# Nanobody substitutions against a ribonuclease H-like target

The target is a ribonuclease H-like protein from Amniota, or one domain of it: MYCSDAPKETLVTPPEKSPIQEGKYPIPEDAWYTDGSSKGNPSKWRAIAYHPSTETIWFDERDGQSSQWAELRAVWMVITKEPGDGILNICTDSWAMYQGLTLWIAQWATQEWTIHARPIWGKDMWLDIWNTVKHRTVCLYHVSGHQPLQSPGNDEADTLA

The starting nanobody, numbered sequentially along its chain: QVQLQESGGGLVQAGGSLRLSCTASGRTDSIFNMGWFRQAPGKDREFVAAIALVFGHTDNAGSVKGRFTISRDNAKNTVYLQMNSLKPEDTAVYYCAAIVLREETTLKEYDYWGQGTQVTVSS

Predicted structure:
């Protein structure tokens, strides 16, 4: 499954739009799923990234963080830790994360990661993402957070166990 | 730290249906995945179905594909195994199992197990 072409650093003019593209349905079986969730008081936020076809699970959990941290951290883990140079398909259930990645990241880059002369929240992680996605094709999908995924009929499902 | 309680087993005629339930208690916030295994007398325990609780992804063993459906109710910390078109070869003790998130998490090693519930399918 391919999304649109990602911009390359060799462009003559700066891109006006994020190099991260909206993914085309159906969602590929090699997609990563990300989640940020709270686990109570003291507030403990958990970022989870899950790749069903390889059964890979990454997570990070921090006290004193926020839902915004957890959502960004989950995507950051996939983009910065997934090895290779092929197409990276990522699903998020956060509209804020979807818009940040597909729309706002390029504008933040041209504004040196500031809004109203103040650094954007999460600048270090956004910068890491930007530096990766300039050279790697990333396709992003917005999904429902509780949407069940079809498992019957998937040939790779028989390799579990 | 995590306790699993199965229910819903029993005796059913071939071709019938049965729904198993597994309710988790204790530190349920750490559970990533829950699943069902079964063991017939004299045989090794075998995988039946599993669900990733946060994301909803499911997996079924080939022998039950199309007949069994795993589902979840996260508000109740419960997973269900809907078993349709039951066959005598489905007769077994069915075990609920859970995988918790930890520093090194794998979907191949289940951390917690229930006591099991008997399913008997008569011809």
């Amino acid at each position: 499954m391919y999304c649109s072409d990602a911009p390359k650093e060799t462009l003559v003019t700066p891109p006006e739009k994020s190099p991260i593209q909206e993914g085309k349905y159906p969602i590929p079986e090699d997609a990563w799923y990300t989640d940020g969730s709270s686990k109570g008081n003291p507030s403990k936020w958990r970022a989870i990234a899950y790749h069903p076809s390889t059964e890979t699970i990454w997570f990070d959990e921090r006290d004193g963080q926020s839902s915004q941290w957890a959502e960004l951290r989950a995507v950051w883990m996939v983009i910065t830790k997934e090895p290779g140079d092929g197409i990276l398909n990522i699903c998020t259930d956060s509209w804020a994360m979807y818009q940040g990645l597909t729309l706002w990241i390029a504008q933040w880059a041209t504004q040196e990661w500031t809004i109203h002369a103040r650094p954007i929240w999460g600048k270090d992680m956004w910068l890491d993402i930007w530096n990766t996605v300039k050279h790697r094709t990333v396709c992003l999908y917005h999904v429902s957070g509780h949407q069940p995924l079809q498992s019957p009929g998937n040939d790779e499902a028989d390799t579990l166990a | 730290q995590v306790q699993l309680q199965e229910s819903g087993g029993g005796l059913v005629q071939a071709g019938g249906s049965l729904r198993l339930s597994c309710t988790a208690s204790g530190r349920t916030d750490s559970i990533f995945n829950m699943g069902w295994f079964r063991q017939a007398p004299g045989k090794d325990r075998e995988f039946v179905a599993a669900i990733a609780l946060v994301f909803g992804h499911t997996d079924n063993a080939g022998s039950v594909k199309g007949r069994f459906t795993i589902s979840r109710d996260n508000a109740k910390n419960t997973v269900y195994l809907q078993m349709n078109s039951l066959k005598p070869e489905d007769t077994a003790v069915y075990y609920c199992a859970a995988i918790v998130l930890r520093e090194e998490t794998t979907l191949k090693e289940y951390d917690y197990w229930g006591q099991g519930t008997q399913v008997t399918v008569s011809s």

All structures and outcomes here come from prediction, and none has been measured.

## Phenylalanine 55 to tyrosine

The thing to know about phenylalanine 55 to tyrosine is that it is predicted to weaken the interaction. In the starting nanobody, Phe55 of CDR2 rests against target Tyr33, Thr34, Asp35, Ile48 and Tyr50. The mutant has no reliable pose, perhaps because the site has neither room nor a partner for the added hydroxyl. The starting sequence remains the working design.

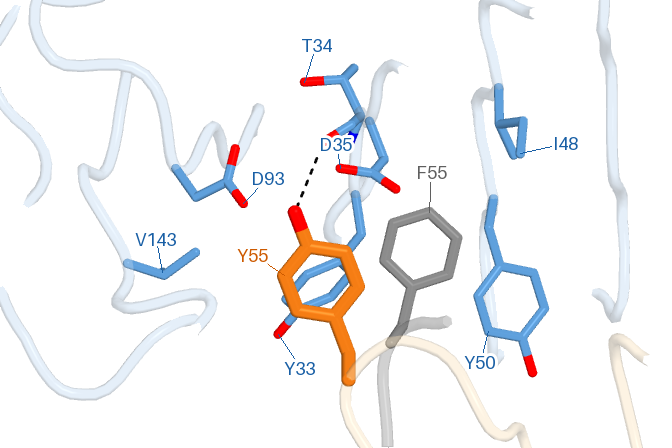
Phenylalanine 55 (gray) to tyrosine (orange), with target residues including Tyr33, Asp35, Ile48 and Tyr50 in blue. Dashes in these pictures mark polar contacts in a single prediction; some don't hold up in repeat predictions, and the text doesn't count them.

## Phenylalanine 55 to leucine

With leucine 55 in place, the binder is predicted to underperform the working design by a wide margin. Its position on the target becomes uncertain, and the substitution is dropped. Leucine is hydrophobic but smaller and branched, which suggests that the surface around target Tyr33 and Tyr50 also needs a flat ring.

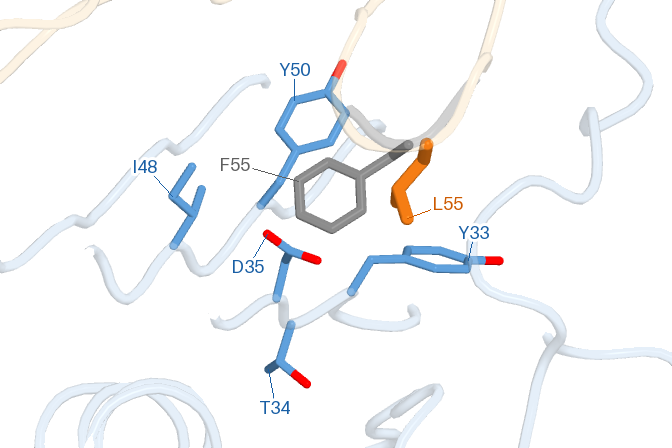
Phenylalanine 55 to leucine, overlaid on the earlier pose beside target Tyr33, Ile48 and Tyr50.

## Leucine 101 to tryptophan

Predicted affinity after leucine 101 to tryptophan stands far below that of the working design. Leu101 in CDR3 fits against target Arg46, Ile48 and Phe59, whereas the mutant cannot be placed with confidence. The indole is probably too bulky for this patch of strand, so leucine stays.

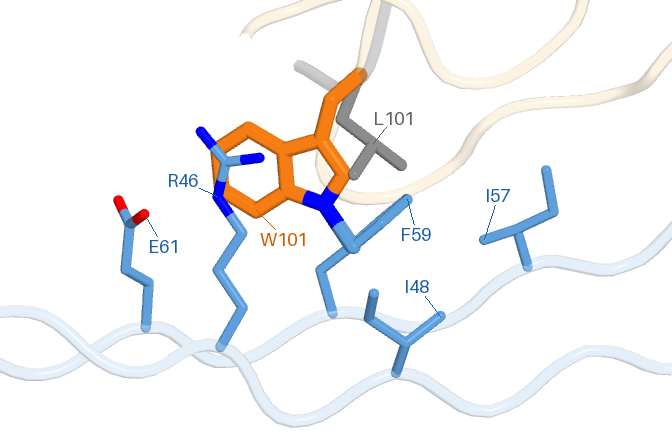
Leucine 101 to tryptophan, near target Arg46, Ile48 and Phe59.

## Threonine 58 to isoleucine

With isoleucine 58 installed, the nanobody is expected to be an equivalent binder. Thr58 in CDR2 only grazes target Leu149 and Ser151, and isoleucine makes similarly faint contact with target Ser151 and Asn154. Neither side chain seems to bury enough surface to matter, and the working design keeps threonine.

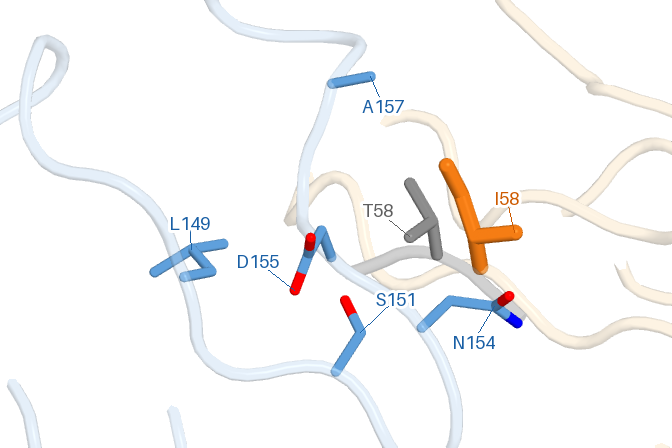
Threonine 58 to isoleucine, near target Leu149, Ser151, Asn154 and Asp155.

## Phenylalanine 32 to methionine

The methionine 32 mutant is modelled as binding the target worse. Phe32 in CDR1 lies against target Tyr50 and Ile57, and no dependable pose emerges after the substitution. A flexible methionine probably covers this hydrophobic patch less well than a rigid ring does. Phe32 is retained.

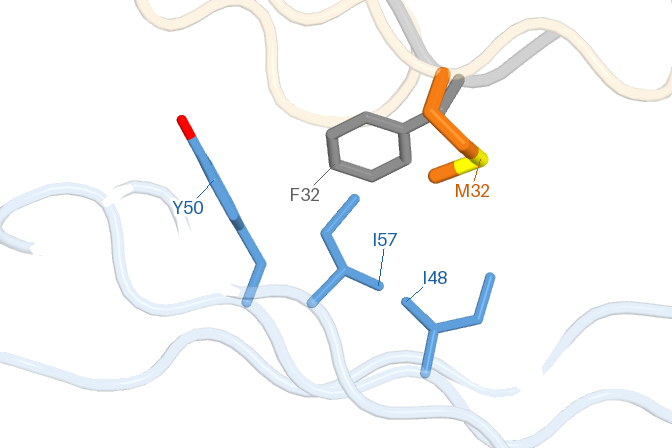
Phenylalanine 32 to methionine, with target Ile48, Tyr50 and Ile57.

## Threonine 58 to aspartate

Summed up briefly, the prediction for threonine 58 to aspartate is much worse. The mutant has no trustworthy pose and is set aside. Threonine's faint contacts with target Leu149 and Ser151 are little to lose, so the new charge is the likelier cause. A carboxylate may be costly to bury against this loop, with target Asp155 nearby.

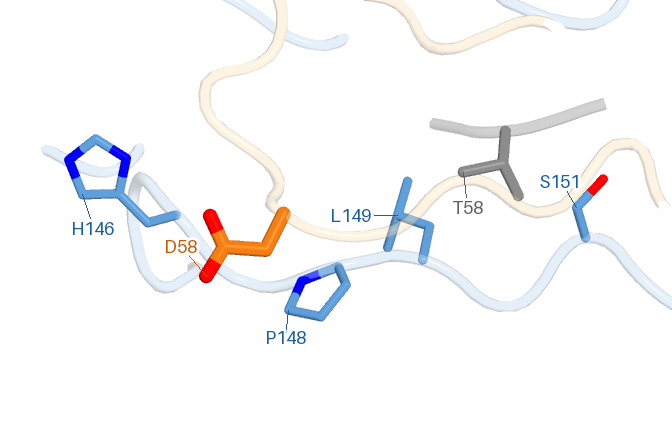
Threonine 58 to aspartate, overlaid on the earlier pose beside target His146, Pro148, Leu149 and Ser151.

## Glutamate 104 to glycine

The main point about glutamate 104 to glycine is that it strengthens the predicted interaction. Neither residue at this CDR3 position holds a steady contact with the target. The pose shifts: binder His57 loses target Leu149, binder Thr105 loses its packing against target Ile57, and binder Asp59 approaches the like charge of target Glu55.

These contacts do not explain the gain. Glycine may let the loop relax, or shedding a negative charge may help near an acidic surface. This mutant becomes the working design.

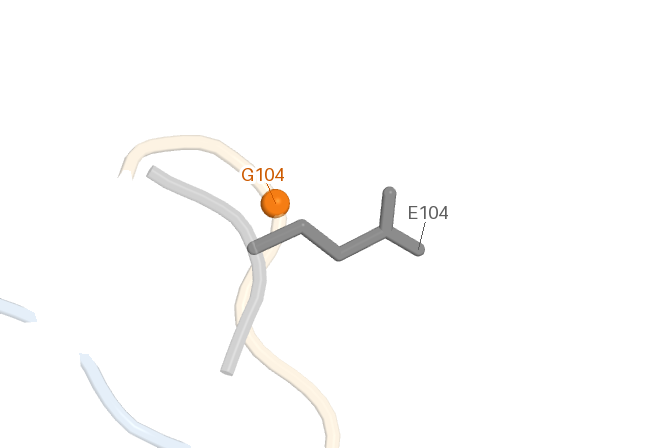
Glutamate 104 to glycine, with no target residue close enough to draw.

## Histidine 57 to phenylalanine and threonine 58 to tyrosine

With phenylalanine 57 and tyrosine 58 in CDR2, the binder is predicted to outperform the working design. Phe57 keeps histidine's contacts with target Tyr33, Tyr50 and Pro52 and adds Leu149. Where Thr58 has no stable contact, Tyr58 lies along target Pro148, Leu149 and Gln150. Its backbone hydrogen-bonds to the backbones of target Leu149 and Ser151, with further backbone-mediated bonding to Ser151.

As the pose shifts, binder Gly56 also pairs with the backbone of target Leu149. Binder Phe55 reaches target His146, whose backbone accepts a hydrogen bond from framework Arg72. The likely benefit is that CDR2 now lies snugly along the target loop, though neither substitution can be credited alone. Both are carried forward.

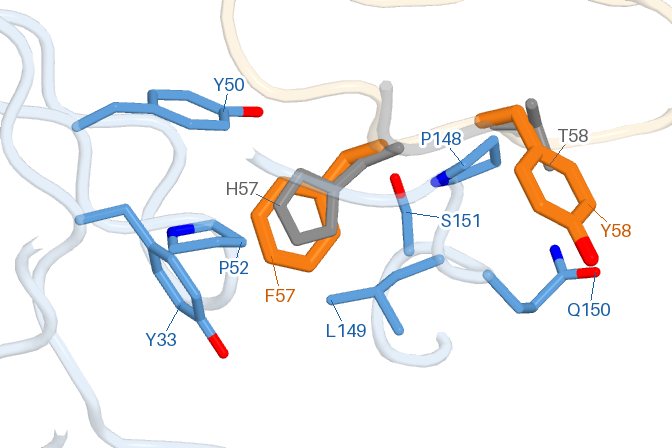
Histidine 57 to phenylalanine and threonine 58 to tyrosine, with the old binder overlaid on the new pose near target Tyr33, Tyr50 and Pro148 through Ser151.

## Alanine 52 to aspartate

Computed affinity after alanine 52 to aspartate stands above that of the working design. Ala52 in CDR2 makes no lasting contact, and aspartate only brushes target Tyr50. Elsewhere, binder Val54 gains packing against target Ile48 and binder Tyr58 gains a hydrogen bond to target Gln150, while binder Phe55 and Arg72 let go of target His146. The benefit may therefore be indirect, through the shape of CDR2. Asp52 joins the working design.

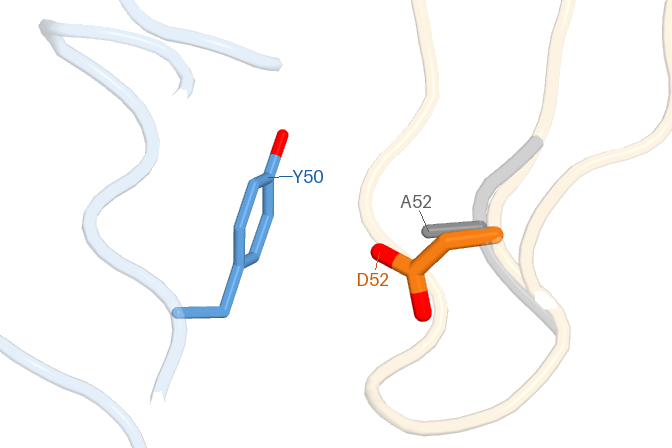
Alanine 52 to aspartate, beside target Tyr50.

## Aspartate 59 to glutamine

With glutamine 59 installed, the nanobody is expected to bind about equally well. Asp59 in CDR2 hydrogen-bonds to target Gln150 but sits near the like charge of target Asp158. Glutamine instead bonds to target Glu55 and leans on Ser151, while framework Phe47 gains contact with target Leu160. Relief from repulsion and the new contacts may simply offset the lost bond. The working design keeps aspartate.

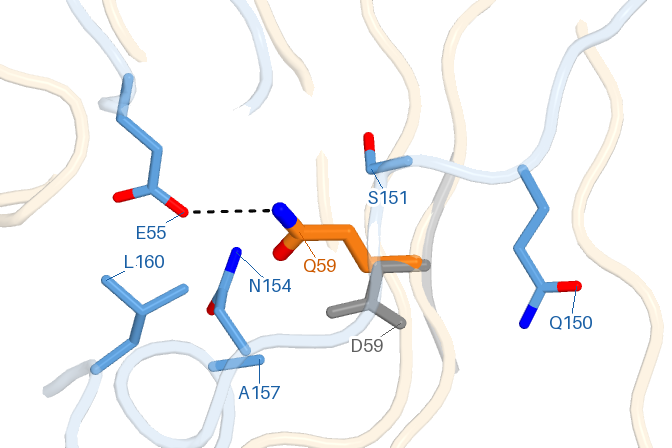
Aspartate 59 to glutamine, with target Glu55, Gln150, Ser151 and Leu160.

## Phenylalanine 55 to histidine

The histidine 55 mutant is predicted to bind the target far worse. Phenylalanine's seat among target Tyr33, Thr34, Asp35, Ile48 and Tyr50 gives way to an uncertain pose. Histidine is flat and aromatic but smaller and more polar, so a ring alone appears insufficient. Phe55 stays.

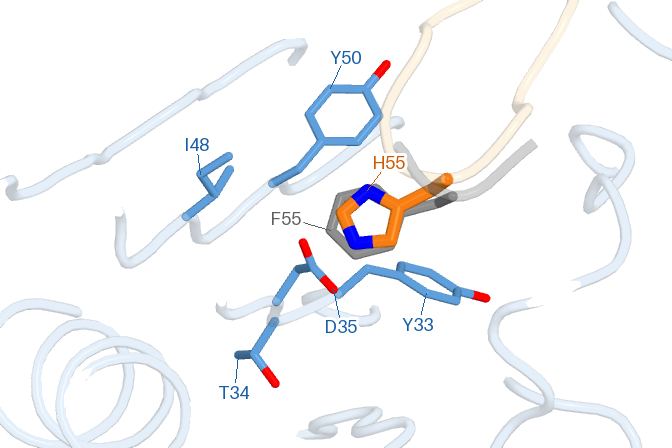
Phenylalanine 55 to histidine, among target Tyr33, Asp35, Ile48 and Tyr50.

## Phenylalanine 57 to histidine and tyrosine 58 to threonine

In a word, the prediction for restoring histidine 57 and threonine 58 is worse. His57 still meets target Tyr33, Tyr50 and Pro52 but loses Leu149, and Thr58 keeps none of tyrosine's packing or hydrogen bonds. The pose moves, and binder Gly56 loses its backbone bond to target Leu149. This supports the value of the aromatic pair with Asp52 present, without separating their contributions. Phe57 and Tyr58 remain.

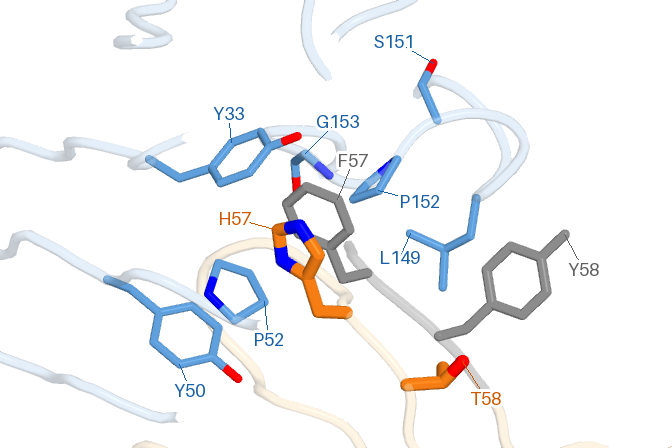
Phenylalanine 57 to histidine and tyrosine 58 to threonine, near target Tyr33, Tyr50, Leu149 and Ser151.

## Threonine 105 to leucine and leucine 107 to valine

The thing to know about threonine 105 to leucine with leucine 107 to valine is that the predicted interaction stays about as strong. In CDR3, Leu107 contacts target Tyr50, Glu55 and Ile57, while the shorter valine holds none of them. Position 105 trades a glancing contact with target Ile57 for packing against Trp58.

Binder Gly104 and Thr106 gain backbone-to-backbone hydrogen bonds with target Phe59 and Ile57, respectively, but binder Glu103 nears the like charge of target Asp60. Gains and losses plausibly cancel, and neither substitution is adopted.

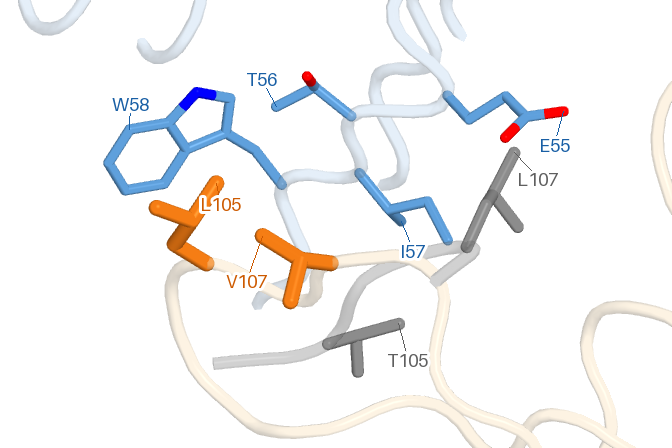
Threonine 105 to leucine and leucine 107 to valine, with the old binder overlaid on the new pose beside target Glu55 through Trp58.

## Phenylalanine 55 to serine

With serine 55 in place, the binder falls far short of the working design in the predictions. No convincing pose is found, and the substitution is discarded. A small polar side chain presumably leaves empty the space that phenylalanine fills between target Tyr33, Ile48 and Tyr50.

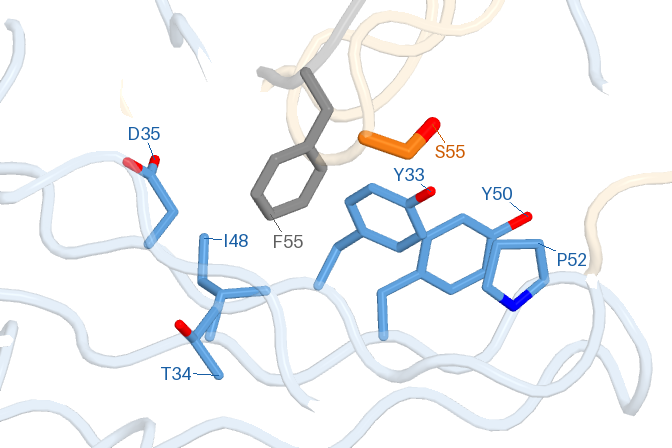
Phenylalanine 55 to serine, with target Tyr33, Asp35, Ile48 and Tyr50.

## Phenylalanine 55 to aspartate

Modelled affinity after phenylalanine 55 to aspartate stands far below that of the working design. The complex cannot be placed reliably. Aspartate removes the ring and would put a negative charge beside target Asp35 in a largely hydrophobic site, and both changes probably hurt. The working design is unchanged.

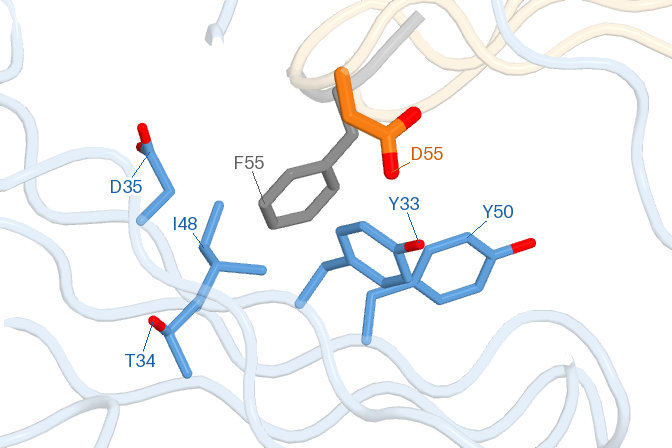
Phenylalanine 55 to aspartate, overlaid on the earlier pose beside target Tyr33, Asp35, Ile48 and Tyr50.

## Phenylalanine 57 to tryptophan

With tryptophan 57 installed, the nanobody is expected to be a markedly inferior binder. Tryptophan keeps phenylalanine's contacts with target Tyr33, Tyr50, Pro52 and Leu149 and extends to Gln150, Ser151 and Pro152. The wider contact does not explain the loss, although the larger ring may crowd the loop that binder Tyr58 engages. Phe57 is kept.

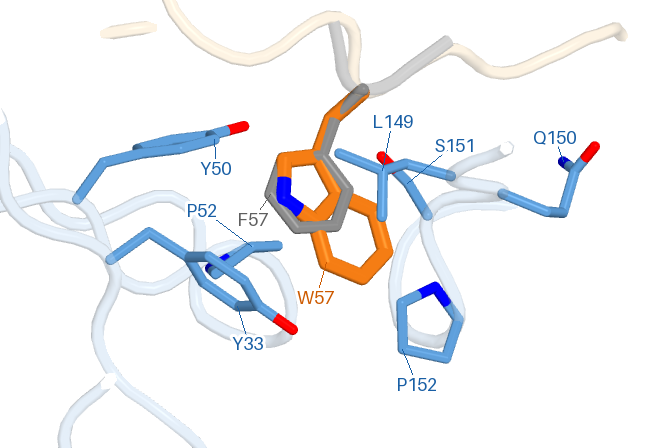
Phenylalanine 57 to tryptophan, with target Tyr33, Tyr50, Pro52 and Leu149 through Pro152.

## The final design and what the target favors

The best design overall carries alanine 52 to aspartate, histidine 57 to phenylalanine, threonine 58 to tyrosine and glutamate 104 to glycine. Its interface is modelled with confidence, and it is predicted to bind far better than the starting nanobody.

Final sequence: QVQLQESGGGLVQAGGSLRLSCTASGRTDSIFNMGWFRQAPGKDREFVAAIDLVFGFYDNAGSVKGRFTISRDNAKNTVYLQMNSLKPEDTAVYYCAAIVLREGTTLKEYDYWGQGTQVTVSS

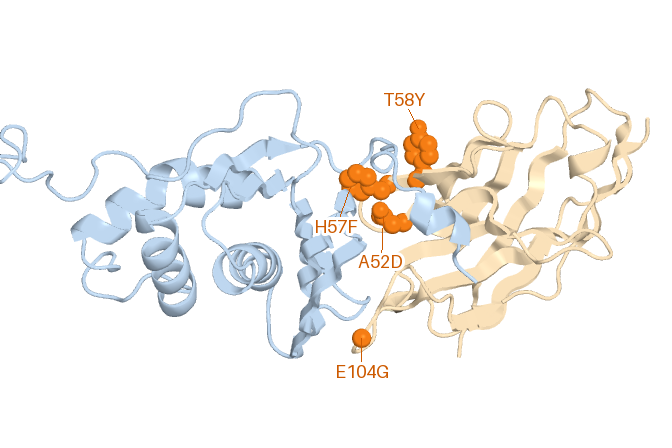
The final complex, with the target pale blue, the binder pale orange and the side chains that differ from the start as orange spheres.

The predictions favor closely fitted hydrophobic side chains over the target strands bearing Tyr33, Ile48, Tyr50 and Ile57. Binder position 55 wants phenylalanine: tyrosine is worse, and leucine, histidine, serine and aspartate are far worse. Alongside it, binder Phe32 is preferred to methionine and Leu101 to tryptophan. Binder Leu107 also covers this surface, though valine is tolerated there when paired with Leu105.

At the target loop from Pro148 to Ser151, the predictions favor binder Phe57 and Tyr58 together, with backbone hydrogen bonds from Gly56 and Tyr58. Binder Asp52 and Gly104 are favored despite little or no direct contact. Other modelled contacts remain untested, including binder Asp29 with target Lys39 and Arg46, and binder Phe37, Lys108 and Tyr110 with target Leu160.

The predictions argue against replacing the binder's Phe55, enlarging position 57 or 101 to tryptophan, and placing aspartate at 58. Fit appears to matter more to this target than added bulk.